# Mutating a nanobody against a PIN family toxin

The starting design was a nanobody (VHH) set against a mostly helical face of its target, a putative PIN family toxin from a Pseudomonadota toxin-antitoxin system. All structures and effects on binding described here came from computation, not experiment.

Target sequence: MRVVLDTNVVVSGLMLPASRPGRILAAWEAGLFLLVTSDDLLAELADVLDQPKIRRRVRWSKDSIDDYVSTMRAFSHVVNARQYRRPIVRDINDDIVLATMVAGRADWLVTGDKDFLVLAEGYPILSPAAFWLRHGW

Starting nanobody: QVQLVESGGGLVRTGGSLRLSCAASGSISRIALFKWYRQAPGLQREWIATIFSNGVTNYASSVEGRFTGSRENEETVYLYLNNLEPEDTAVYYCEVKLFSSFESYWGQGTQVTVSS

Co-folded model of the target and the binder:
């Protein structure tokens, strides 16, 4: 099963390991699904993890942030999503998440972002809670 | 409660080769990566290689082509040092990070000395 995780799902999972996002990350770390990502999406994750308010919550050094992003890249299916970008949402970075899903032929995109969730009738998009309920490892 | 032991350092002539090893032991959750560093006297610690637990490797440009990292098993990695030069003289350190917390564990280091 191929899954794209929205950046906020990854960040929330790191801040709150017992949450639905945290359990989804643990399932990925245990090899229960294939994470699909892109270098653009990984760069977004690195930038968000380096923000002062996130760094205070996760409490990682810059080296640990870089190592986490590199680990995610090493254990993921990395796709080139740039030719699939569509201006579906206001933020161009939000478009990269959908483009990554399409380019990687992901079975699911997991996101809490309401701008993506309203597209669920046309795209395989689930909230973290809905994804966990469906797959519940 | 992870313990790291580096070994395989020693004295070698210019152009020689060594194999370093890093072995993790203790209460181990799943290992994400091993990293190799070196520190020459009076210099900053330099990253030289990363070996992910799935076998993927990355190298610093200063050692790429001469040094090769490999994974023996989940708890042990090697670093093959080839074509050694006096500038490679340093204490070589291993670091490991676990998936569970991304905490760093460090070994005590192994000395590599390259003579002219």
């Amino acid at each position: 099963m191929r899954v794209v995780l929205d950046t906020n799902v990854v960040v929330s999972g790191l801040m709150l390991p017992a949450s639905r996002p945290g359990r989804i990350l643990a399932a990925w770390e245990a090899g229960l699904f294939l994470l699909v990502t892109s270098d653009d999406l990984l760069a977004e994750l690195a930038d968000v993890l380096d923000q002062p308010k996130i760094r205070r919550r996760v409490r990682w050094s810059k080296d640990s942030i870089d190592d986490y992003v590199s680990t995610m890249r090493a254990f993921s299916h990395v796709v080139n999503a740039r030719q699939y970008r569509r201006p579906i949402v206001r933020d161009i970075n939000d478009d990269i998440v959908l483009a990554t899903m399409v380019a990687g032929r992901a079975d699911w995109l997991v996101t809490g972002d309401k701008d993506f969730l309203v597209l669920a009738e046309g795209y395989p998009i689930l909230s973290p809670a809905a994804f966990w309920l469906r797959h519940g490892w | 409660q992870v313990q790291l032991v580096e070994s395989g350092g020693g004295l070698v002539r210019t152009g020689g080769s060594l194999r370093l090893s890093c072995a993790a032991s203790g209460s181990i959750s799943r290992i994400a990566l091993f990293k190799w560093y070196r520190q020459a006297p009076g210099l900053q610690r330099e990253w030289i290689a990363t070996i992910f637990s799935n076998g993927v490797t990355n190298y610093a440009s200063s050692v790429e082509g001469r040094f090769t990292g490999s994974r023996e098993n989940e708890e042990t990695v090697y670093l093959y040092l080839n074509n050694l030069e006096p500038e490679d003289t340093a204490v070589y350190y291993c670091e490991v990070k676990l998936f569970s917390s991304f905490e760093s564990y460090w070994g005590q280091g192994t000395q590599v000395t390259v003579s002219s």

Residues are numbered sequentially along each chain, not by an antibody scheme.

From CDR3, Phe99 lay against target Glu29, Thr71 and Phe75, and Phe102 against target Trp60, Asp67, Tyr68 and Thr71. In CDR2, Phe52 covered target Ser70, Thr71 and Ala74. Nearby, binder Val56 touched that alanine, while Asn54 hydrogen-bonded to its backbone and leaned on target Phe75.

Lys35 of CDR1 and Lys97 of CDR3 formed salt bridges with target Asp63 and Asp67, although the binder's Glu95 placed a like charge close by. Lys97 also hydrogen-bonded to target Ser64. Elsewhere in CDR1, Leu33 touched target Asp67, and Arg30 hydrogen-bonded to the backbone of target Glu29.

Each candidate carried mutations in the nanobody and was compared with its parent, the best design so far, called the incumbent.

## Phenylalanine 102 to proline

Predicted affinity was lower. Proline still touched target Trp60 but no longer reached Asp67, Tyr68 or Thr71. Binder Ser100 gained a hydrogen bond to target Glu29, apparently too little to replace the aromatic ring's broad coverage.

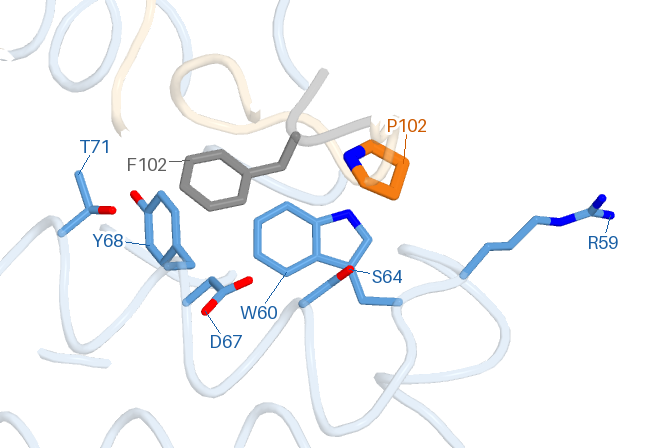
Phenylalanine 102 (gray) to proline (orange), with target residues including Trp60, Asp67 and Tyr68 in blue. In every panel, a dashed line is a polar contact in that particular model; some don't hold up in repeat predictions, and the text doesn't count them.

## Asparagine 54 to histidine

This candidate was a poorer predicted binder. Histidine kept the hydrogen bond to the backbone of target Ala74 and rested on Ala74 and Phe75. Binder Phe52 gained contact with Phe75, while binder Val56 lost Ala74. These exchanges did not clearly explain the decline.

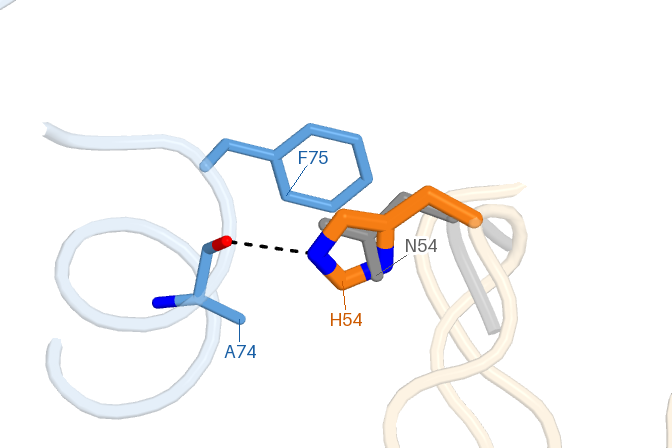
Asparagine 54 to histidine, beside target Ala74 and Phe75.

## Serine 53 to phenylalanine and lysine 97 to threonine

The modelled interaction became far weaker, and the nanobody could not be placed reliably. Ser53 had only grazed target Phe75, whereas Lys97 had engaged target Asp63, Ser64 and Asp67. Short, neutral threonine cannot form salt bridges, but either mutation could have caused the loss.

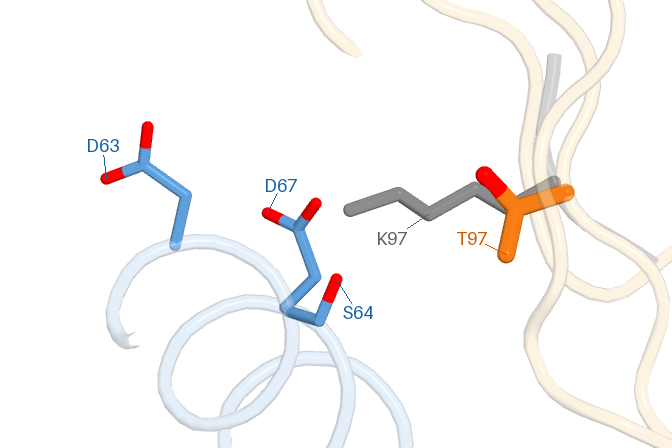
Lysine 97 to threonine, near target Asp63, Ser64 and Asp67.

## Alanine 32 to tyrosine and asparagine 54 to methionine

Predicted affinity fell sharply, leaving the binding geometry uncertain. Ala32 had brushed target Thr71 and Phe75, where a tyrosine may not have fitted. Methionine also lacks asparagine's hydrogen-bonding amide, so the link to target Ala74 was another suspect.

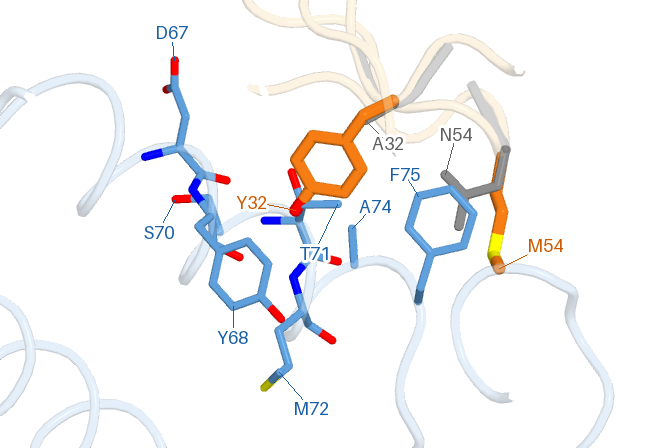
Alanine 32 to tyrosine and asparagine 54 to methionine, overlaid on the earlier design's pose near target Thr71, Ala74 and Phe75.

## Phenylalanine 52 to arginine

The mutation weakened the modelled interaction. Arginine touched and hydrogen-bonded to target Ser70 but gave up Thr71 and Ala74. Their methyl groups probably suited a nonpolar ring better than a flexible, charged side chain.

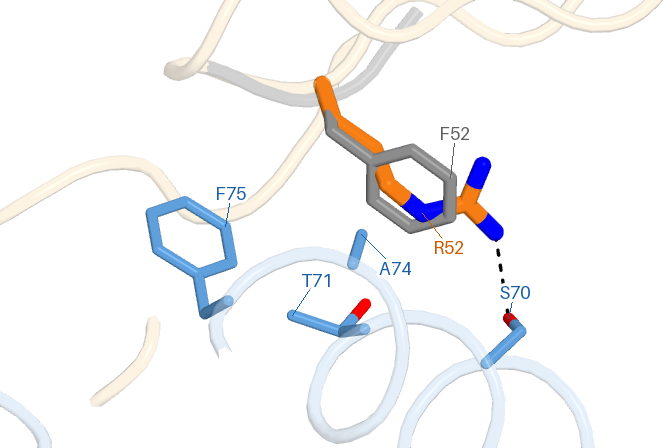
Phenylalanine 52 to arginine, with target Ser70, Thr71 and Ala74.

## Alanine 32 to glutamine

The result was a poorer predicted binder. Glutamine found no lasting partner, and contacts shifted around it. Binder Arg30 reached target Ala30, and binder Ile31 reached target Glu29 and Phe75. Binder Glu95 also moved clear of target Asp67. In CDR3, however, Phe99 lost target Phe75 and Phe102 lost target Thr71, which may have outweighed those gains.

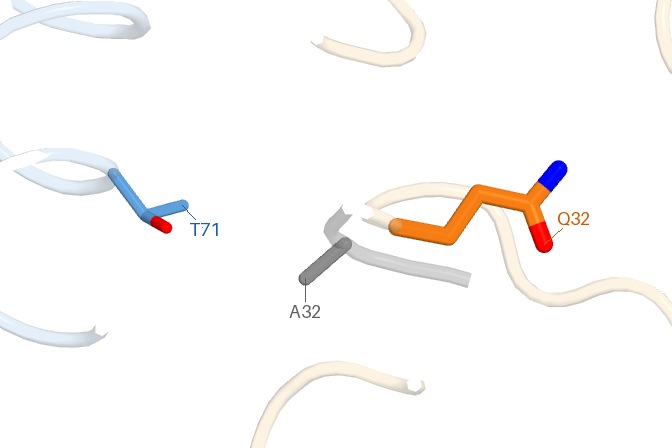
Alanine 32 to glutamine, near target Thr71.

## Phenylalanine 99 to alanine

Predicted affinity was far lower, and no dependable arrangement of the complex emerged. The ring had spanned target Glu29, Thr71 and Phe75, which a methyl group could hardly do. Because this mutation came alone, it directly implicated Phe99 as an anchor.

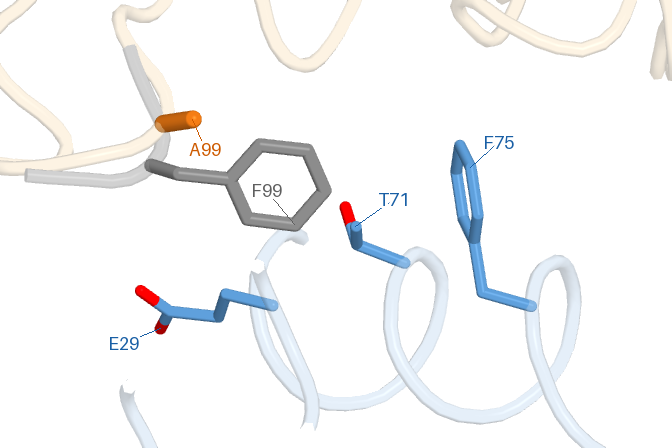
Phenylalanine 99 to alanine, with target Glu29, Thr71 and Phe75.

## Leucine 33 to histidine and phenylalanine 102 to glutamine

This pair made a much poorer predicted binder, with no trustworthy placement. Both original side chains had touched target Asp67, and Phe102 had also covered target Trp60, Tyr68 and Thr71. Polar replacements plausibly cost hydrophobic contact, though their separate effects remained unknown.

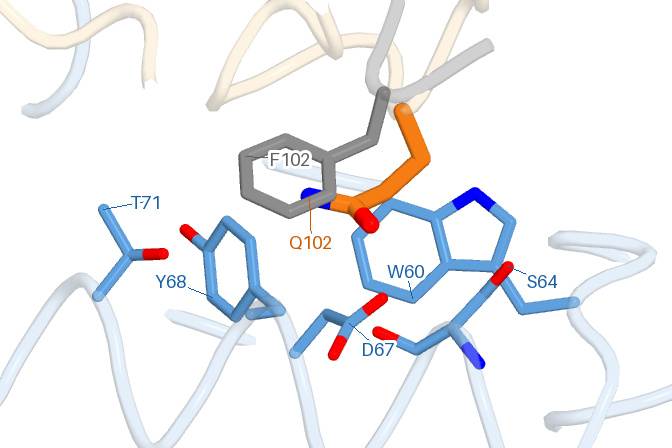
Phenylalanine 102 to glutamine, among target Trp60, Asp67, Tyr68 and Thr71.

## Isoleucine 28 to threonine and phenylalanine 102 to methionine

The modelled interaction got stronger, and this candidate became the incumbent, carrying both mutations forward. Binder position 28 had no stable target contact before or after. Met102 kept target Trp60, Asp67 and Tyr68 but released Thr71. Meanwhile, binder Phe52 gained target Phe75, and binder Phe99 gained target Trp28.

Methionine is nonpolar yet flexible, and may have let those binder rings settle more closely. An indirect contribution from Thr28 could not be excluded.

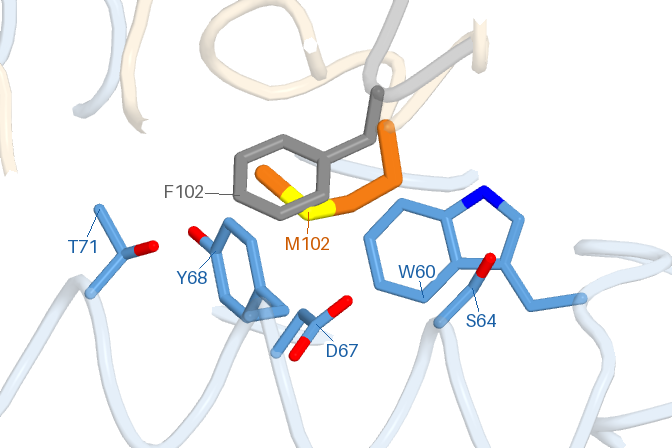
Phenylalanine 102 to methionine, among target Trp60, Asp67, Tyr68 and Thr71.

## Leucine 33 to isoleucine and lysine 97 to leucine

Predicted affinity dropped far below the new incumbent's, and the pose was unresolved. Leucine at 97 removed a positive charge facing target Asp63 and Asp67, a likely cost. Isoleucine's different branching might also have disturbed the fit of position 33 against Asp67.

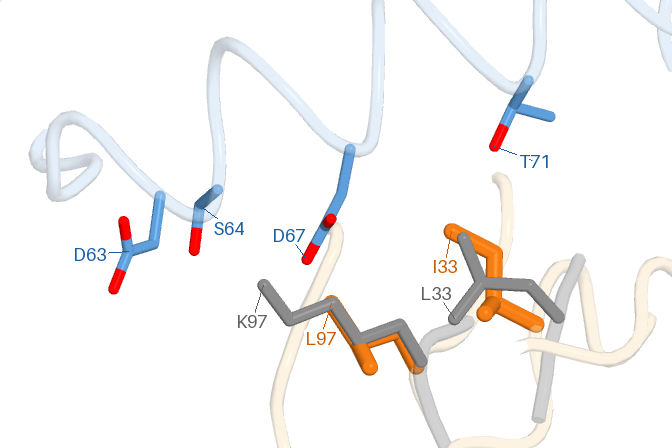
Leucine 33 to isoleucine and lysine 97 to leucine, near target Asp63, Ser64 and Asp67.

## Serine 100 to glycine and methionine 102 to leucine

The candidate was a far poorer predicted binder whose contacts could not be assigned with confidence. In the incumbent, Ser100 hydrogen-bonded to target Glu29, and Met102 lay against target Trp60, Asp67 and Tyr68. Glycine may have lost that bond or loosened the loop, or branched leucine may have fitted badly.

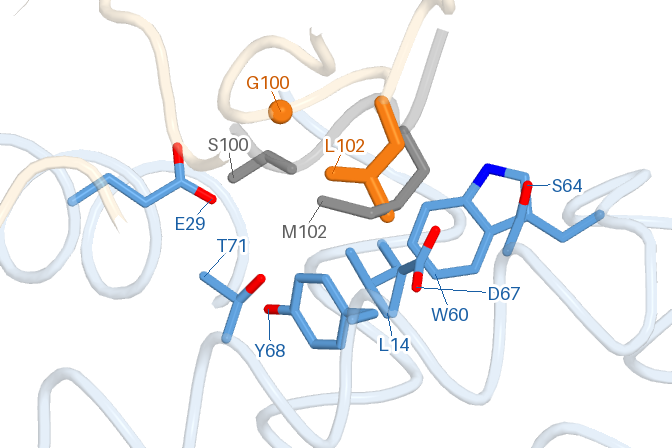
Serine 100 to glycine and methionine 102 to leucine, with target Glu29, Trp60 and Tyr68.

## Serine 101 to glutamine

Predicted affinity was higher, so Gln101 joined Thr28 and Met102 in the incumbent. Serine and glutamine made the same backbone hydrogen bond to target Trp60, and no other contact changed. The contacts therefore left this gain unexplained.

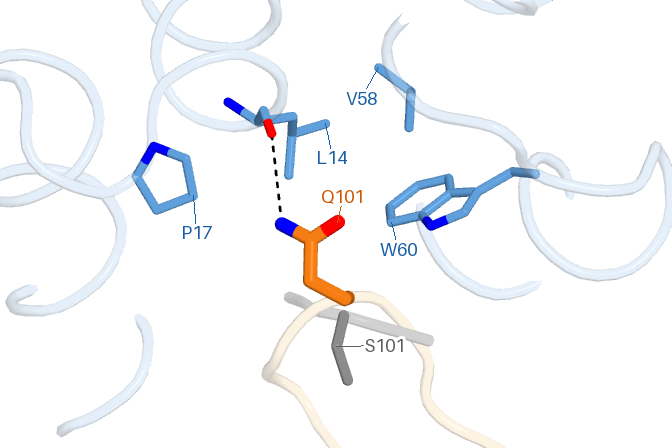
Serine 101 to glutamine, near target Leu14, Pro17, Val58 and Trp60.

## Lysine 97 to proline and phenylalanine 99 to tyrosine

The modelled interaction weakened greatly, with no convincing orientation on the target. Proline could not preserve the salt bridges to target Asp63 and Asp67, and might have distorted the backbone. Tyrosine added a hydroxyl that may have been hard to accommodate near target Trp28 and Phe75. Either could have been responsible.

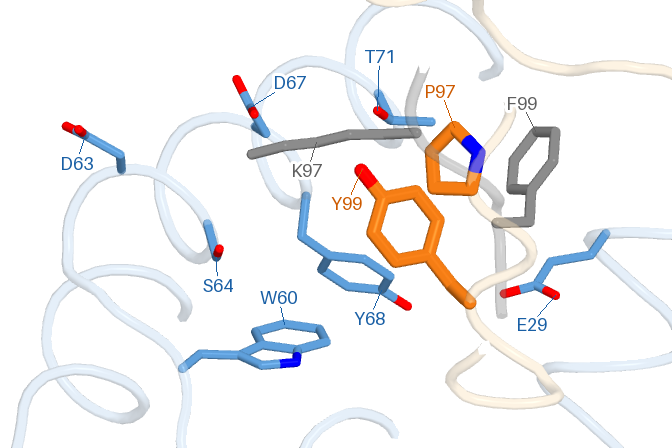
Lysine 97 to proline and phenylalanine 99 to tyrosine, with target Glu29, Asp63, Asp67 and Thr71.

## Phenylalanine 52 to tyrosine and asparagine 54 to tyrosine

Together these gave much lower predicted affinity. Tyr52 retained target Ser70, Thr71 and Ala74 but lost Phe75, while Tyr54 kept neither the bond to Ala74 nor the contact with Phe75. Farther off, binder Ala32 gained target Thr71, binder Lys35 stopped pressing against target Asp67, and binder Glu95 left target Asp63. The CDR2 losses seemed the likeliest cause, though the mutations' shares were unclear.

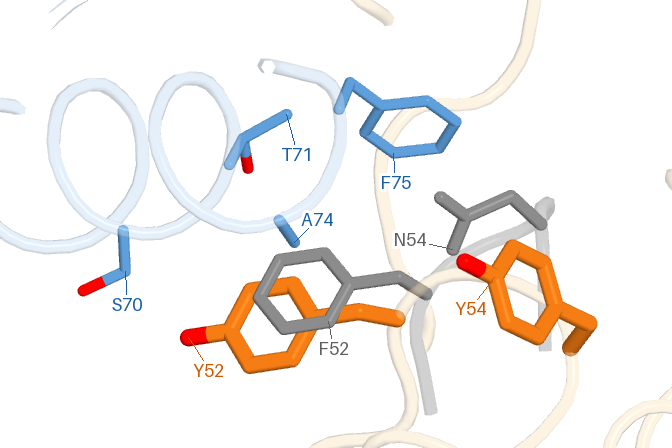
Phenylalanine 52 and asparagine 54 each to tyrosine, beside target Ser70, Thr71, Ala74 and Phe75.

## Serine 53 to phenylalanine

On its own, this mutation produced a far poorer predicted binder. The new ring lay against target Phe75, which serine had scarcely reached, but binder Phe99 lost target Trp28. Added bulk may have nudged the nanobody out of position. This also showed why the earlier pairing with threonine 97 could not be blamed on the missing lysine alone.

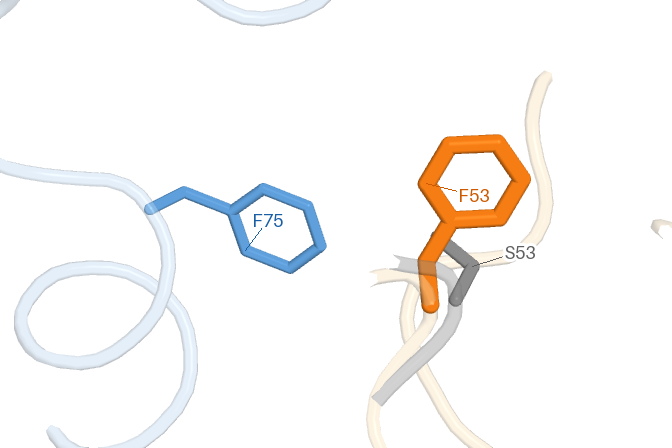
Serine 53 to phenylalanine, beside target Phe75.

## Phenylalanine 52 to glycine

The modelled interaction was much weaker. Glycine kept none of the ring's contacts with target Ser70, Thr71, Ala74 and Phe75. Binder Asn54 traded its hydrogen bond to Ala74 for simple contact, and binder Lys35 lost its salt bridge to target Asp63 and its close fit against Asp67. Although binder Ala32 gained target Thr71, the scattered losses suggested that Phe52 had helped position the whole interface.

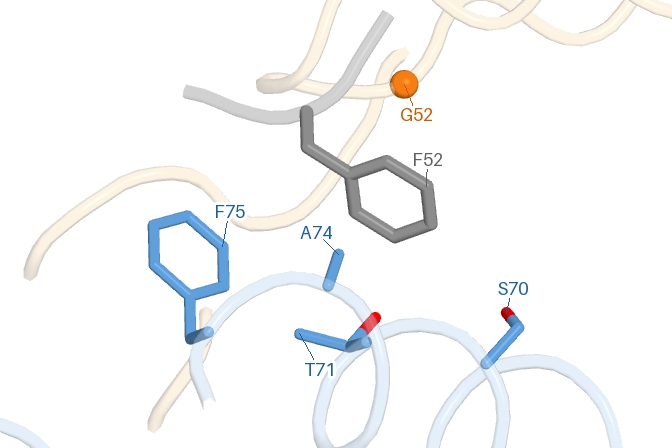
Phenylalanine 52 to glycine, with target Ser70, Thr71, Ala74 and Phe75.

## Phenylalanine 99 to histidine

Predicted affinity declined steeply. Histidine held target Glu29 and Phe75 but lost Trp28 and Thr71, while binder Arg30 picked up target Ala30. As with alanine here, a smaller and less hydrophobic side chain apparently could not fill the site.

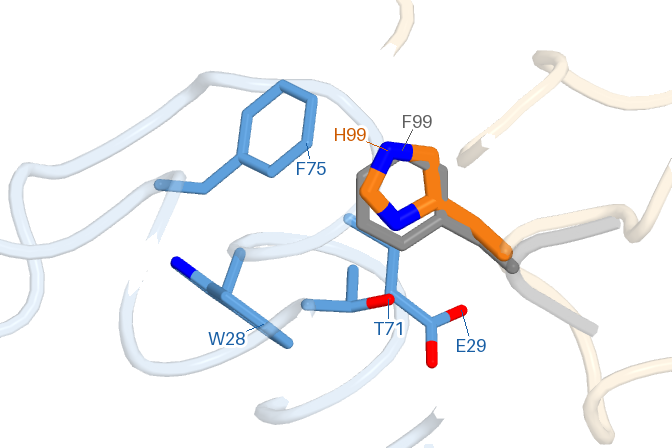
Phenylalanine 99 to histidine, among target Trp28, Glu29, Thr71 and Phe75.

## Asparagine 54 to isoleucine

This was a much poorer predicted binder. Isoleucine touched target Ala74 and Phe75 without the backbone hydrogen bond. Binder Phe52 lost Phe75, and binder Glu95 moved away from target Asp63. The missing bond probably mattered, but histidine had kept it and still fallen short, so asparagine's compact shape may have counted too.

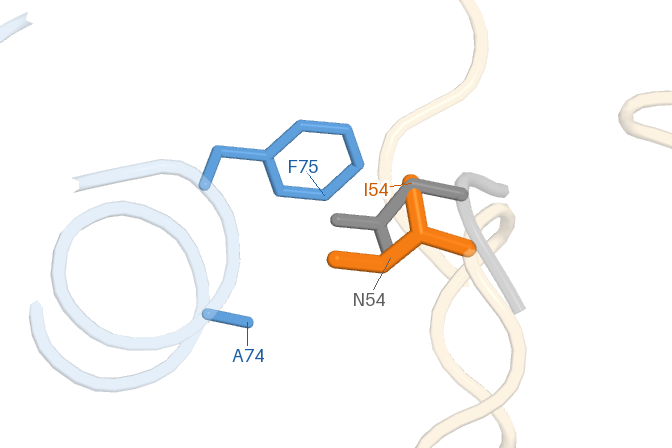
Asparagine 54 to isoleucine, beside target Ala74 and Phe75.

## The resulting design

The best design combined isoleucine 28 to threonine, serine 101 to glutamine and phenylalanine 102 to methionine. Its predicted affinity was far higher than the starting nanobody's, and its interface was modelled with confidence.

Final nanobody: QVQLVESGGGLVRTGGSLRLSCAASGSTSRIALFKWYRQAPGLQREWIATIFSNGVTNYASSVEGRFTGSRENEETVYLYLNNLEPEDTAVYYCEVKLFSQMESYWGQGTQVTVSS

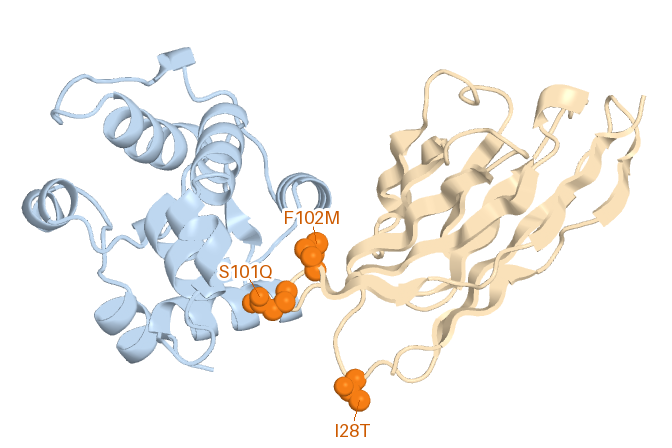
The final complex, with the target pale blue, the binder pale orange and side chains that differ from the start as orange spheres.

## What this target wants from a binder

The predictions favored phenylalanines at binder positions 52 and 99, covering the helical surface around target Thr71 and Phe75, with Asn54 bonded to the backbone of target Ala74. Beside target Trp60 and Tyr68, they favored a flexible, nonpolar methionine at 102, tested only together with Thr28. They also preferred glutamine to serine at 101, for reasons the contacts did not reveal.

Target Asp63 and Asp67 appeared to call for positive charge, supplied by binder Lys35 and Lys97. That remained an inference, since Lys35 was never mutated and Lys97 never alone.

The predictions argued against enlarging binder positions 32 and 53, replacing Asn54, putting proline at 102, or making 52 and 99 smaller or more polar. They favored preserving the existing fit over adding a new contact at its expense.